Substitutions in a minibinder for an MmcQ-like protein

A phenylalanine, next to a proline in a surface loop, is the landmark of this site on the MmcQ-like protein from Actinomycetota. All structures and effects described here come from computer prediction, and real binding may differ.

Target: MDADALIDYCLAKPGAYLDYPFGVDVAVVKVKAPTQSSGRIFAQVALIGGVPSATLSCDPATAVTYRQLYPGVVVRGYHCPPVQQPYFNTLPLAGDVPDDDIIELADIAYDVVVAKLPKYRQRELAEATGGTASTRP

Starting binder, 72 residues: GKPIIDKAVELFLEGKAAPNDKKLIAKIVKILKEMEPAIIEEAKRVNLSEDEKSIVQDVLSYMYIMEMLLSQ

That phenylalanine is the target's Phe22. The binder meets the site mainly through its third helix, which includes positions 50 to 69. Substitutions are always in the binder, and each design is compared with the working design, the best so far.

Binder Lys16, in the first helix, rests on target Pro21, and Asp51 hydrogen-bonds to target Ser37. Do Lys16 to Trp and Asp51 to Arg weaken the predicted interaction?

Result: Yes, the modelled interaction is far weaker, with no reliable placement of the binder. Added bulk or the reversed charge could be responsible, but the substitutions cannot be judged separately.

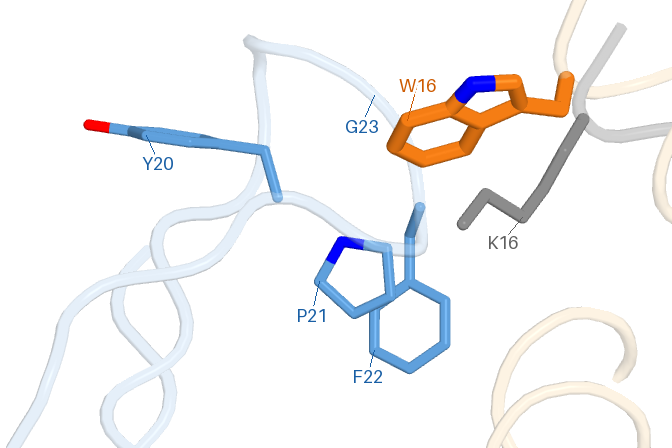
Lys16 to Trp near target Pro21 and Phe22, with the old side chain gray, the new one orange and target residues blue. Here and below, any dashes link polar atoms that lie close in one sampled model; the text follows the consensus of the predictions, so the two can differ.

Binder Asp6 has no steady contact, Ser54 touches target Ser38 and bonds to the Gly39 backbone, and Gln57 lies against target Ile41 and bonds to its backbone. Are Asp6 to Glu, Ser54 to Asn and Gln57 to Leu deleterious to predicted binding?

Result: No, together they are predicted to be neutral, and are not kept. Asn54 hydrogen-bonds to target Arg40 and the Ser38 backbone, while Leu57 only grazes Arg40 and binder Glu50 loses its salt bridge to it. Gains and losses may cancel.

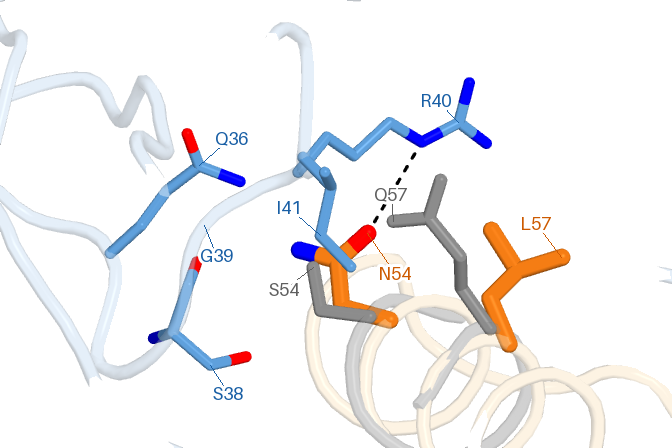
Ser54 to Asn and Gln57 to Leu beside target Ser38, Gly39, Arg40 and Ile41.

Binder Ser61 touches target Phe22. How would Ser61 to Phe change the modelled engagement?

Result: It strengthens predicted engagement, and this becomes the working design. The ring reaches target Phe22, Ile41, Cys80 and Phe88, probably filling a hydrophobic hollow that serine leaves mostly empty.

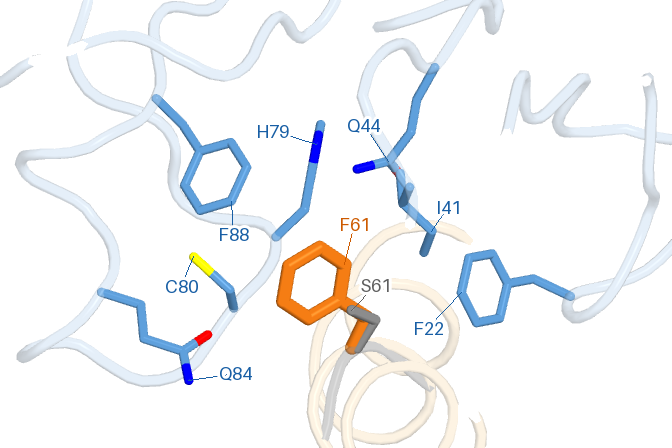
Ser61 to Phe among target Phe22, Ile41, Cys80 and Phe88.

Binder Lys53 brushes target Arg40, and Ile65 sits against target Phe22 and His79. Does the variant with Lys53 to Glu and Ile65 to Val lose predicted affinity?

Result: No, it gains computed affinity, and both substitutions are carried forward. Glu53 forms a salt bridge with Arg40, and Val65 keeps isoleucine's partners. Binder Glu50 gains bonds to target Gln36 and Arg121. Replacing a like charge with an opposite one is a plausible explanation, though neither substitution is tested alone.

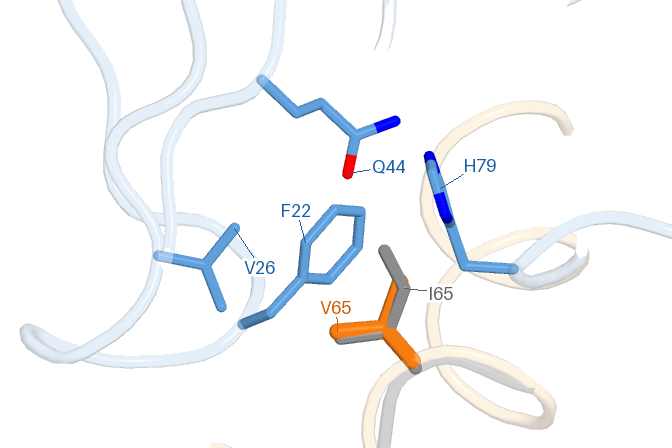
Ile65 to Val beside target Phe22, Val26 and His79.

Binder Tyr62 contacts target Phe22, and Tyr64 lies along the target loop from His79 to Pro82. Do Tyr62 to Phe and Tyr64 to Trp raise or lower predicted affinity?

Result: Neither; expected affinity is about unchanged, and the working design stands. Both new rings keep the old partners, suggesting that aromatic surface matters more here than the tyrosine hydroxyls.

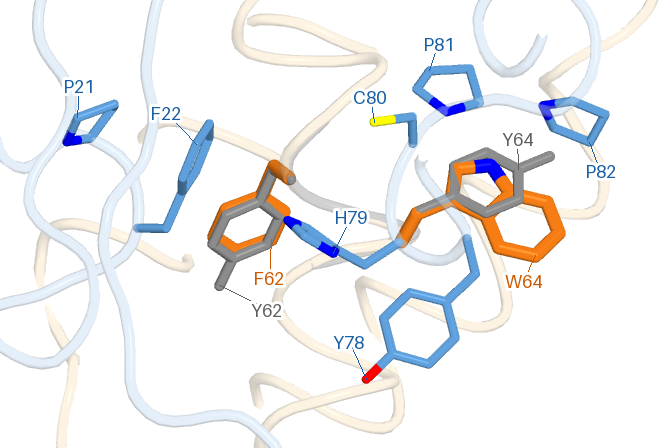
Tyr62 to Phe and Tyr64 to Trp near target Phe22 and His79 to Pro82.

Binder Ile4 makes no lasting contact, while Glu36, in the second helix, leans on target Pro81. Do Ile4 to Lys and Glu36 to Lys weaken the modelled interaction?

Result: Yes, the predicted interaction weakens greatly, and no trustworthy complex emerges. The added positive charge may suit this site poorly, or losing Ile4 may unsettle the binder's fold.

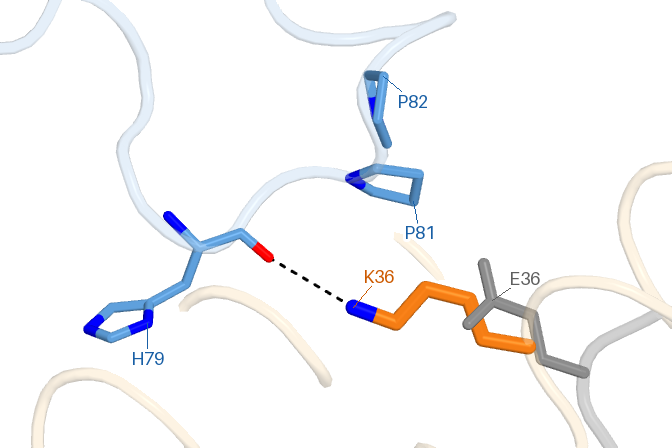
Glu36 to Lys near target His79, Pro81 and Pro82.

Binder Lys16 still rests on target Pro21. Is Lys16 to Ile deleterious to predicted binding?

Result: Yes, it is deleterious in the model. Isoleucine only skims Pro21, perhaps because its short, branched side chain lacks lysine's reach.

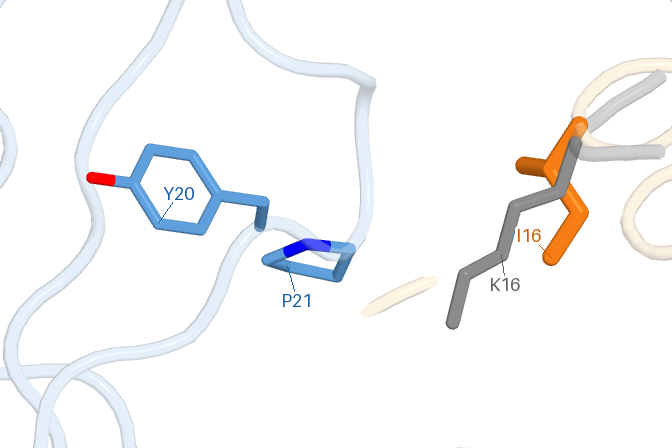
Lys16 to Ile beside target Tyr20 and Pro21.

Binder Glu50 hydrogen-bonds to target Gln36 and forms a salt bridge with target Arg121. How would Glu50 to Lys change predicted engagement?

Result: It weakens the modelled engagement. Lysine loses both bonds and lies against target Pro118, close to the positive Arg40. Repulsion probably replaces attraction in this basic patch.

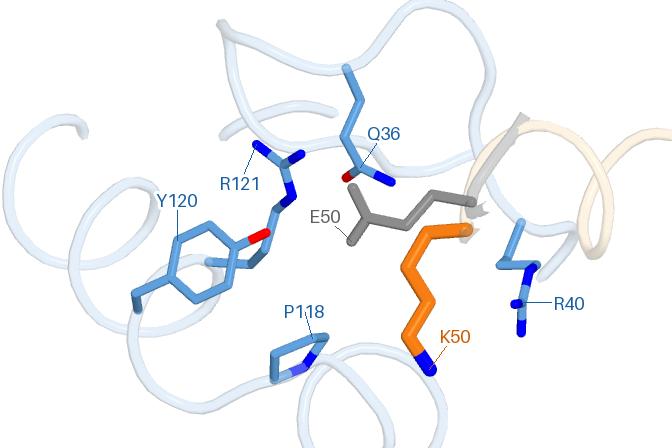
Glu50 to Lys near target Gln36, Arg40, Pro118 and Arg121.

Binder Asp51 hydrogen-bonds to target Ser37 and Ser38. Does the Asp51 to Glu variant lose computed affinity?

Result: No, predicted affinity is preserved, though the substitution is not adopted. The longer glutamate makes only glancing contact with the serines, so those hydrogen bonds seem dispensable, at least while the charge remains.

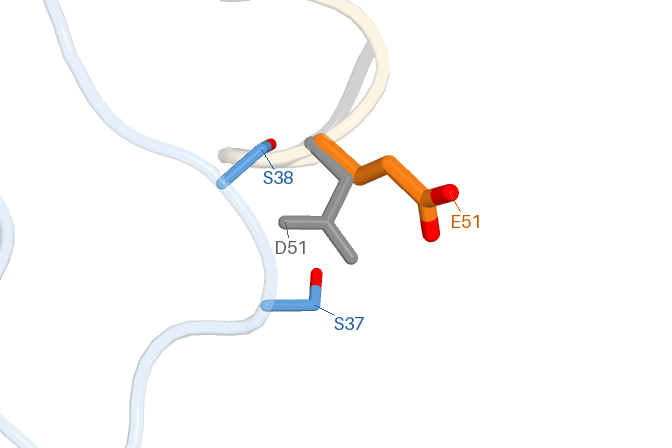
Asp51 to Glu beside target Ser37 and Ser38.

Binder Ser54 sits against target Ser38 and bonds to the Gly39 backbone. Does the Ser54 to Trp variant gain or lose predicted affinity?

Result: It loses a great deal of computed affinity. Tryptophan touches target Gln36, Ser38, Gly39, Arg40 and Leu117, but the backbone bond disappears, as does the salt bridge from binder Glu53 to Arg40. The ring probably crowds a close polar fit, so touching more of the target need not help.

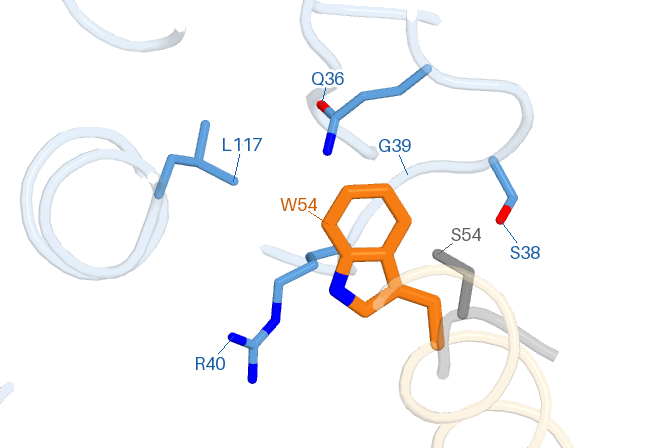
Ser54 to Trp among target Gln36, Ser38, Gly39, Arg40 and Leu117.

With the same serine against target Ser38 and Gly39, does Ser54 to Met weaken the predicted interaction?

Result: Yes, the modelled interaction weakens, though less than with tryptophan. Methionine lies on target Ser38, Gly39 and Arg40 without the backbone bond, and binder Glu50 loses its bond to target Gln36. Taken with the tolerated asparagine design, this suggests that position 54 needs a compact hydrogen-bonding side chain.

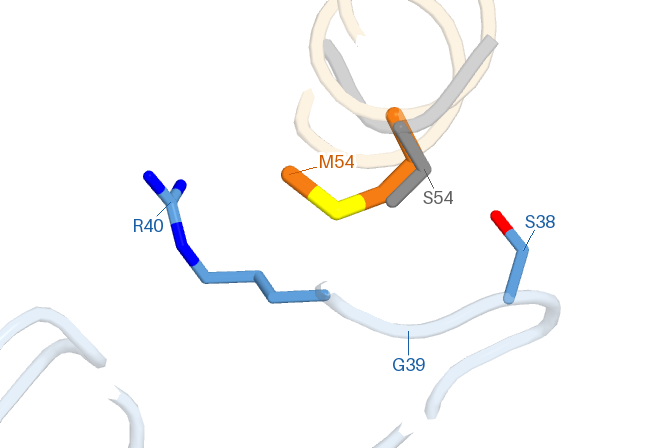
Ser54 to Met beside target Ser38, Gly39 and Arg40.

Binder Phe12, in the first helix, just reaches target Pro21. Is Phe12 to Val deleterious to modelled binding?

Result: Yes, it is predicted to be deleterious. Valine has no steady target contact. Binder Lys16 and Pro19 now meet target Phe22, while Phe61 leaves it and Asp58 leaves target Pro21. The large ring may help hold the helices in position around this loop.

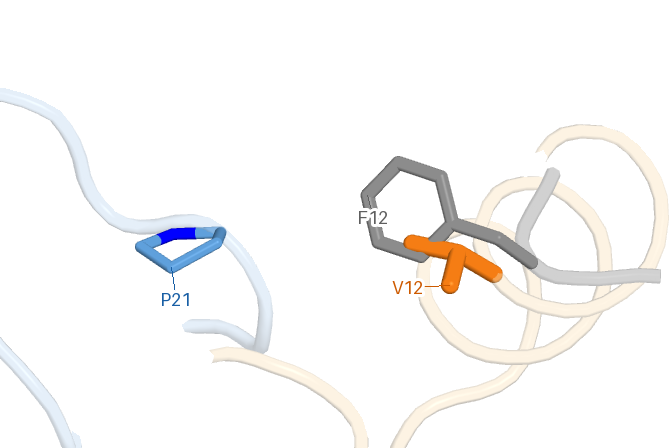
Phe12 to Val near target Pro21.

Binder Leu69, late in the third helix, rests against target Val26. How would Leu69 to Ile change predicted engagement?

Result: It leaves computed engagement essentially unchanged, and leucine stays. Isoleucine lightly touches target Phe22 and Val26, so a similarly sized aliphatic group seems adequate.

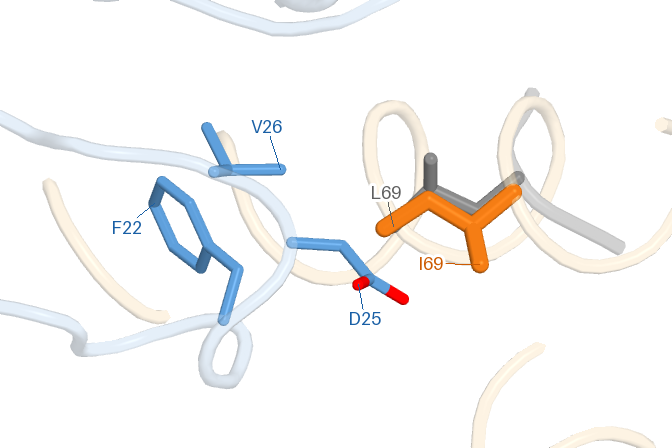
Leu69 to Ile near target Phe22, Asp25 and Val26.

Binder Glu50 bonds to target Gln36 and Arg121, Gln57 to the target's Ile41 backbone, and Tyr64 covers target His79 to Pro82. Does the variant with Glu50 to Leu, Gln57 to Val and Tyr64 to Gln lose predicted affinity?

Result: Yes, much of the computed affinity is lost, and the binder shifts. Leu50 grazes target Leu117, Val57 meets Phe88, and Gln64 moves to Gly77 and Tyr78. Removing polar anchors and an aromatic ring together probably lets the helix slide, but their shares are unknown.

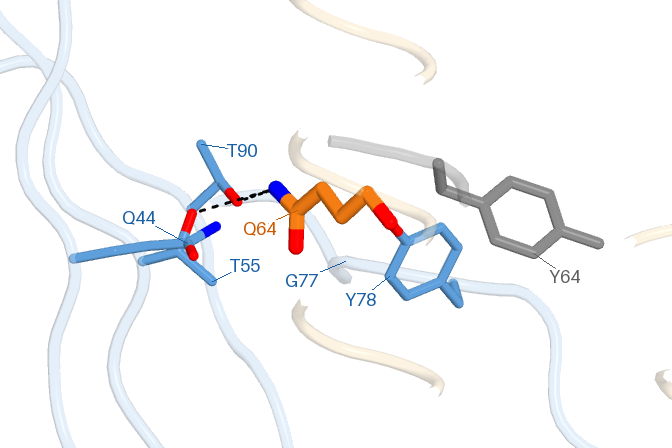
Tyr64 to Gln near target Gly77 and Tyr78, with the models superimposed.

Binder Asp58 forms a salt bridge with target Lys30, touches Pro21 and lies near the like-charged Asp19, while binder Glu50 and Tyr64 hold the contacts just described. Do Glu50 to His, Asp58 to Lys and Tyr64 to Met raise or lower predicted affinity?

Result: They lower expected affinity sharply, and the binder cannot be placed with confidence. Giving up both acids and the ring probably removes too much support, though no single substitution can be blamed.

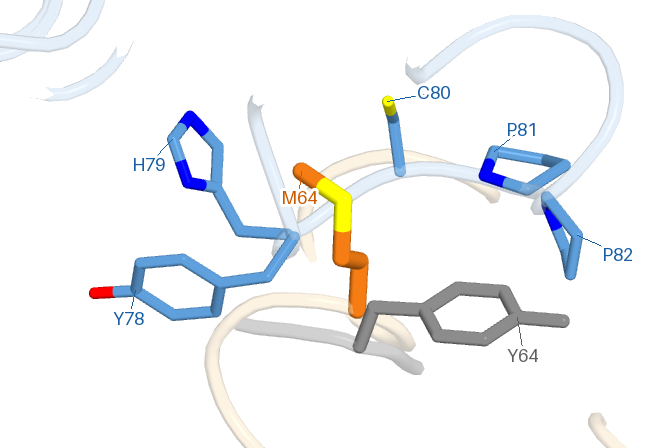
Tyr64 to Met near target Tyr78 to Pro82, with the models superimposed.

Binder Gln57 lies against target Ile41 and hydrogen-bonds to its backbone. Does Gln57 to Glu weaken the predicted interaction?

Result: No, the modelled interaction tightens, and Glu57 joins the working design. It keeps the Ile41 contacts and adds a salt bridge to target Arg40. The benefit probably comes from adding a complementary charge with almost no change in shape.

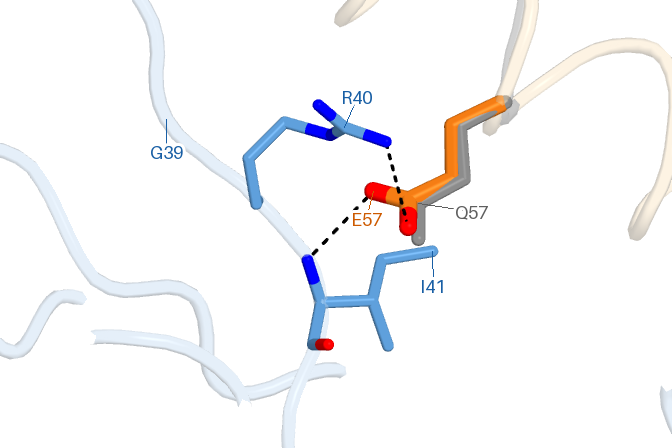
Gln57 to Glu beside target Gly39, Arg40 and Ile41.

Binder Ile31 and Met63 have no steady target contacts, while Phe61 touches target Phe22, Ile41, Gln44, His79, Cys80 and Phe88. Are Ile31 to Glu, Phe61 to Tyr and Met63 to Pro deleterious to predicted binding?

Result: No; the combination is advantageous in the model and is carried forward. Tyr61 retains Phe22, Ile41, His79 and Cys80, while Glu31 and Pro63 stay clear of the target. The contacts do not explain the gain, and proline usually strains a helix, so no individual substitution earns the credit.

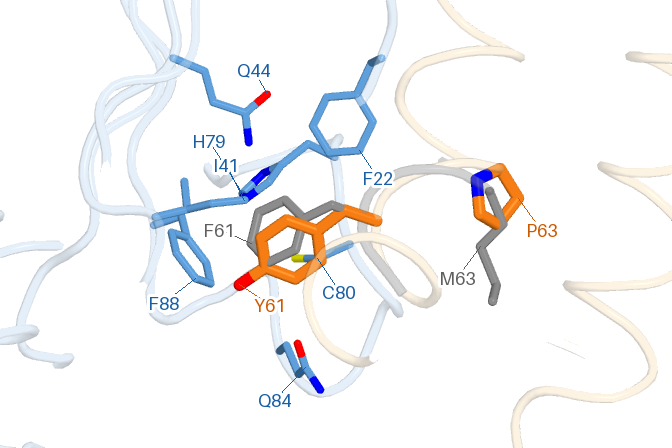
Phe61 to Tyr and Met63 to Pro, with target Phe22, Ile41, His79 and Cys80.

Binder Lys16 remains against target Pro21. How would Lys16 to Tyr change modelled engagement?

Result: It leaves predicted engagement about the same, and lysine is retained. Tyrosine keeps the contact, and binder Phe12 also settles against Pro21. Given the isoleucine result, reach appears to matter more here than charge.

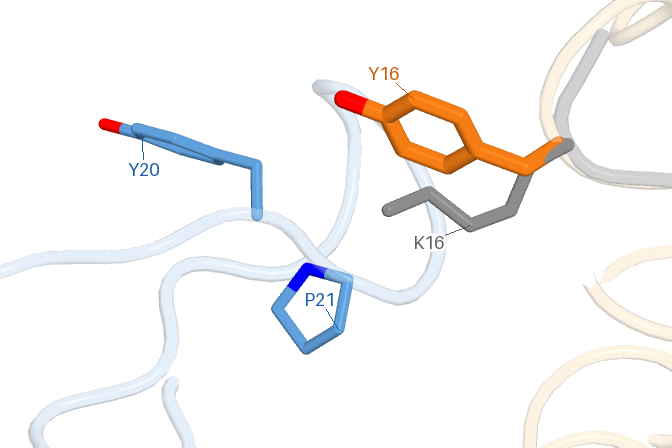
Lys16 to Tyr beside target Tyr20 and Pro21.

Binder Leu69 still contacts target Val26. Does the Leu69 to Phe variant lose predicted affinity?

Result: Yes, computed affinity is lost. Phenylalanine still touches Val26, and binder Tyr61 gains a hydrogen bond to target Gln84, but the binder's terminal Gln72 loses its hold on target Leu47, Ile48 and Gly49. The ring, bulkier than leucine or isoleucine, may push the helix end away.

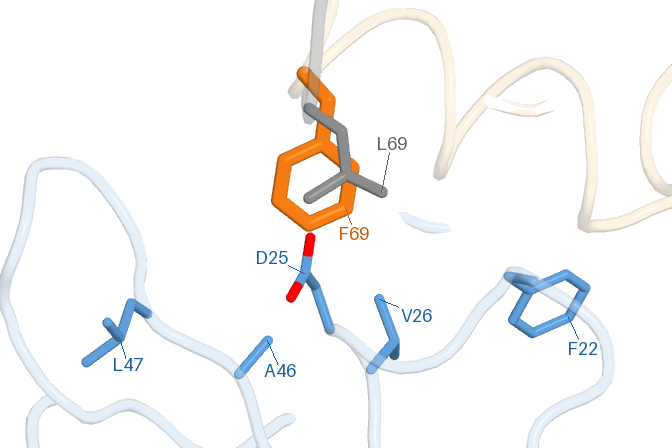
Leu69 to Phe near target Phe22, Val26 and Leu47.

The best design overall carries Ile31 to Glu, Lys53 to Glu, Gln57 to Glu, Ser61 to Tyr, Met63 to Pro and Ile65 to Val. It is predicted to bind far better than the starting binder, with a confidently modelled interface.

Final binder: GKPIIDKAVELFLEGKAAPNDKKLIAKIVKELKEMEPAIIEEAKRVNLSEDEESIVEDVLYYPYVMEMLLSQ

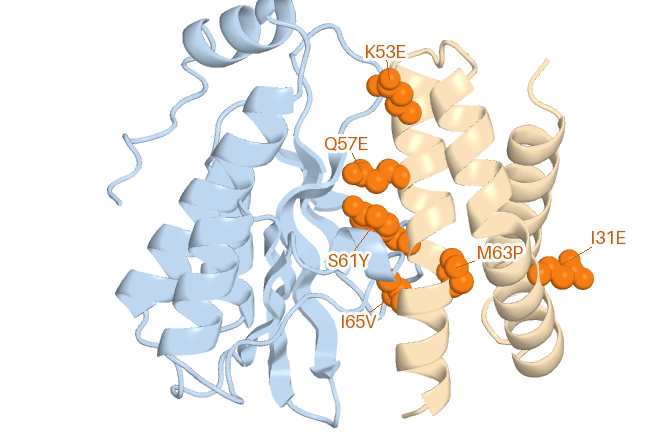
The final complex, with the target pale blue, the binder pale orange and side chains that differ from the start shown as orange spheres.

The predictions favor a binder helix with an acidic stretch followed by a hydrophobic one. Glutamates at binder positions 50, 53 and 57 complement target Arg121 and Arg40, and Asp58 pairs with target Lys30. Among these acids, position 54 suits a small polar residue that can bond to the target backbone around Gly39. Position 61 suits an aromatic ring amid target Phe22, Ile41 and Cys80, with further rings at binder position 62 against Phe22 and 64 along the target's His79 to Pro82 loop. Modest aliphatic residues at binder positions 65 and 69 cover target Val26 while Gln72 bonds to the backbone of target Leu47 and Gly49. In the first helix, the predictions favor keeping Phe12 and a side chain at 16 long enough to reach target Pro21.

They disfavor positive charge at binder position 50, large hydrophobic groups at 54, a ring at 69, short branched replacements at 12 or 16, and removing several interface anchors at once.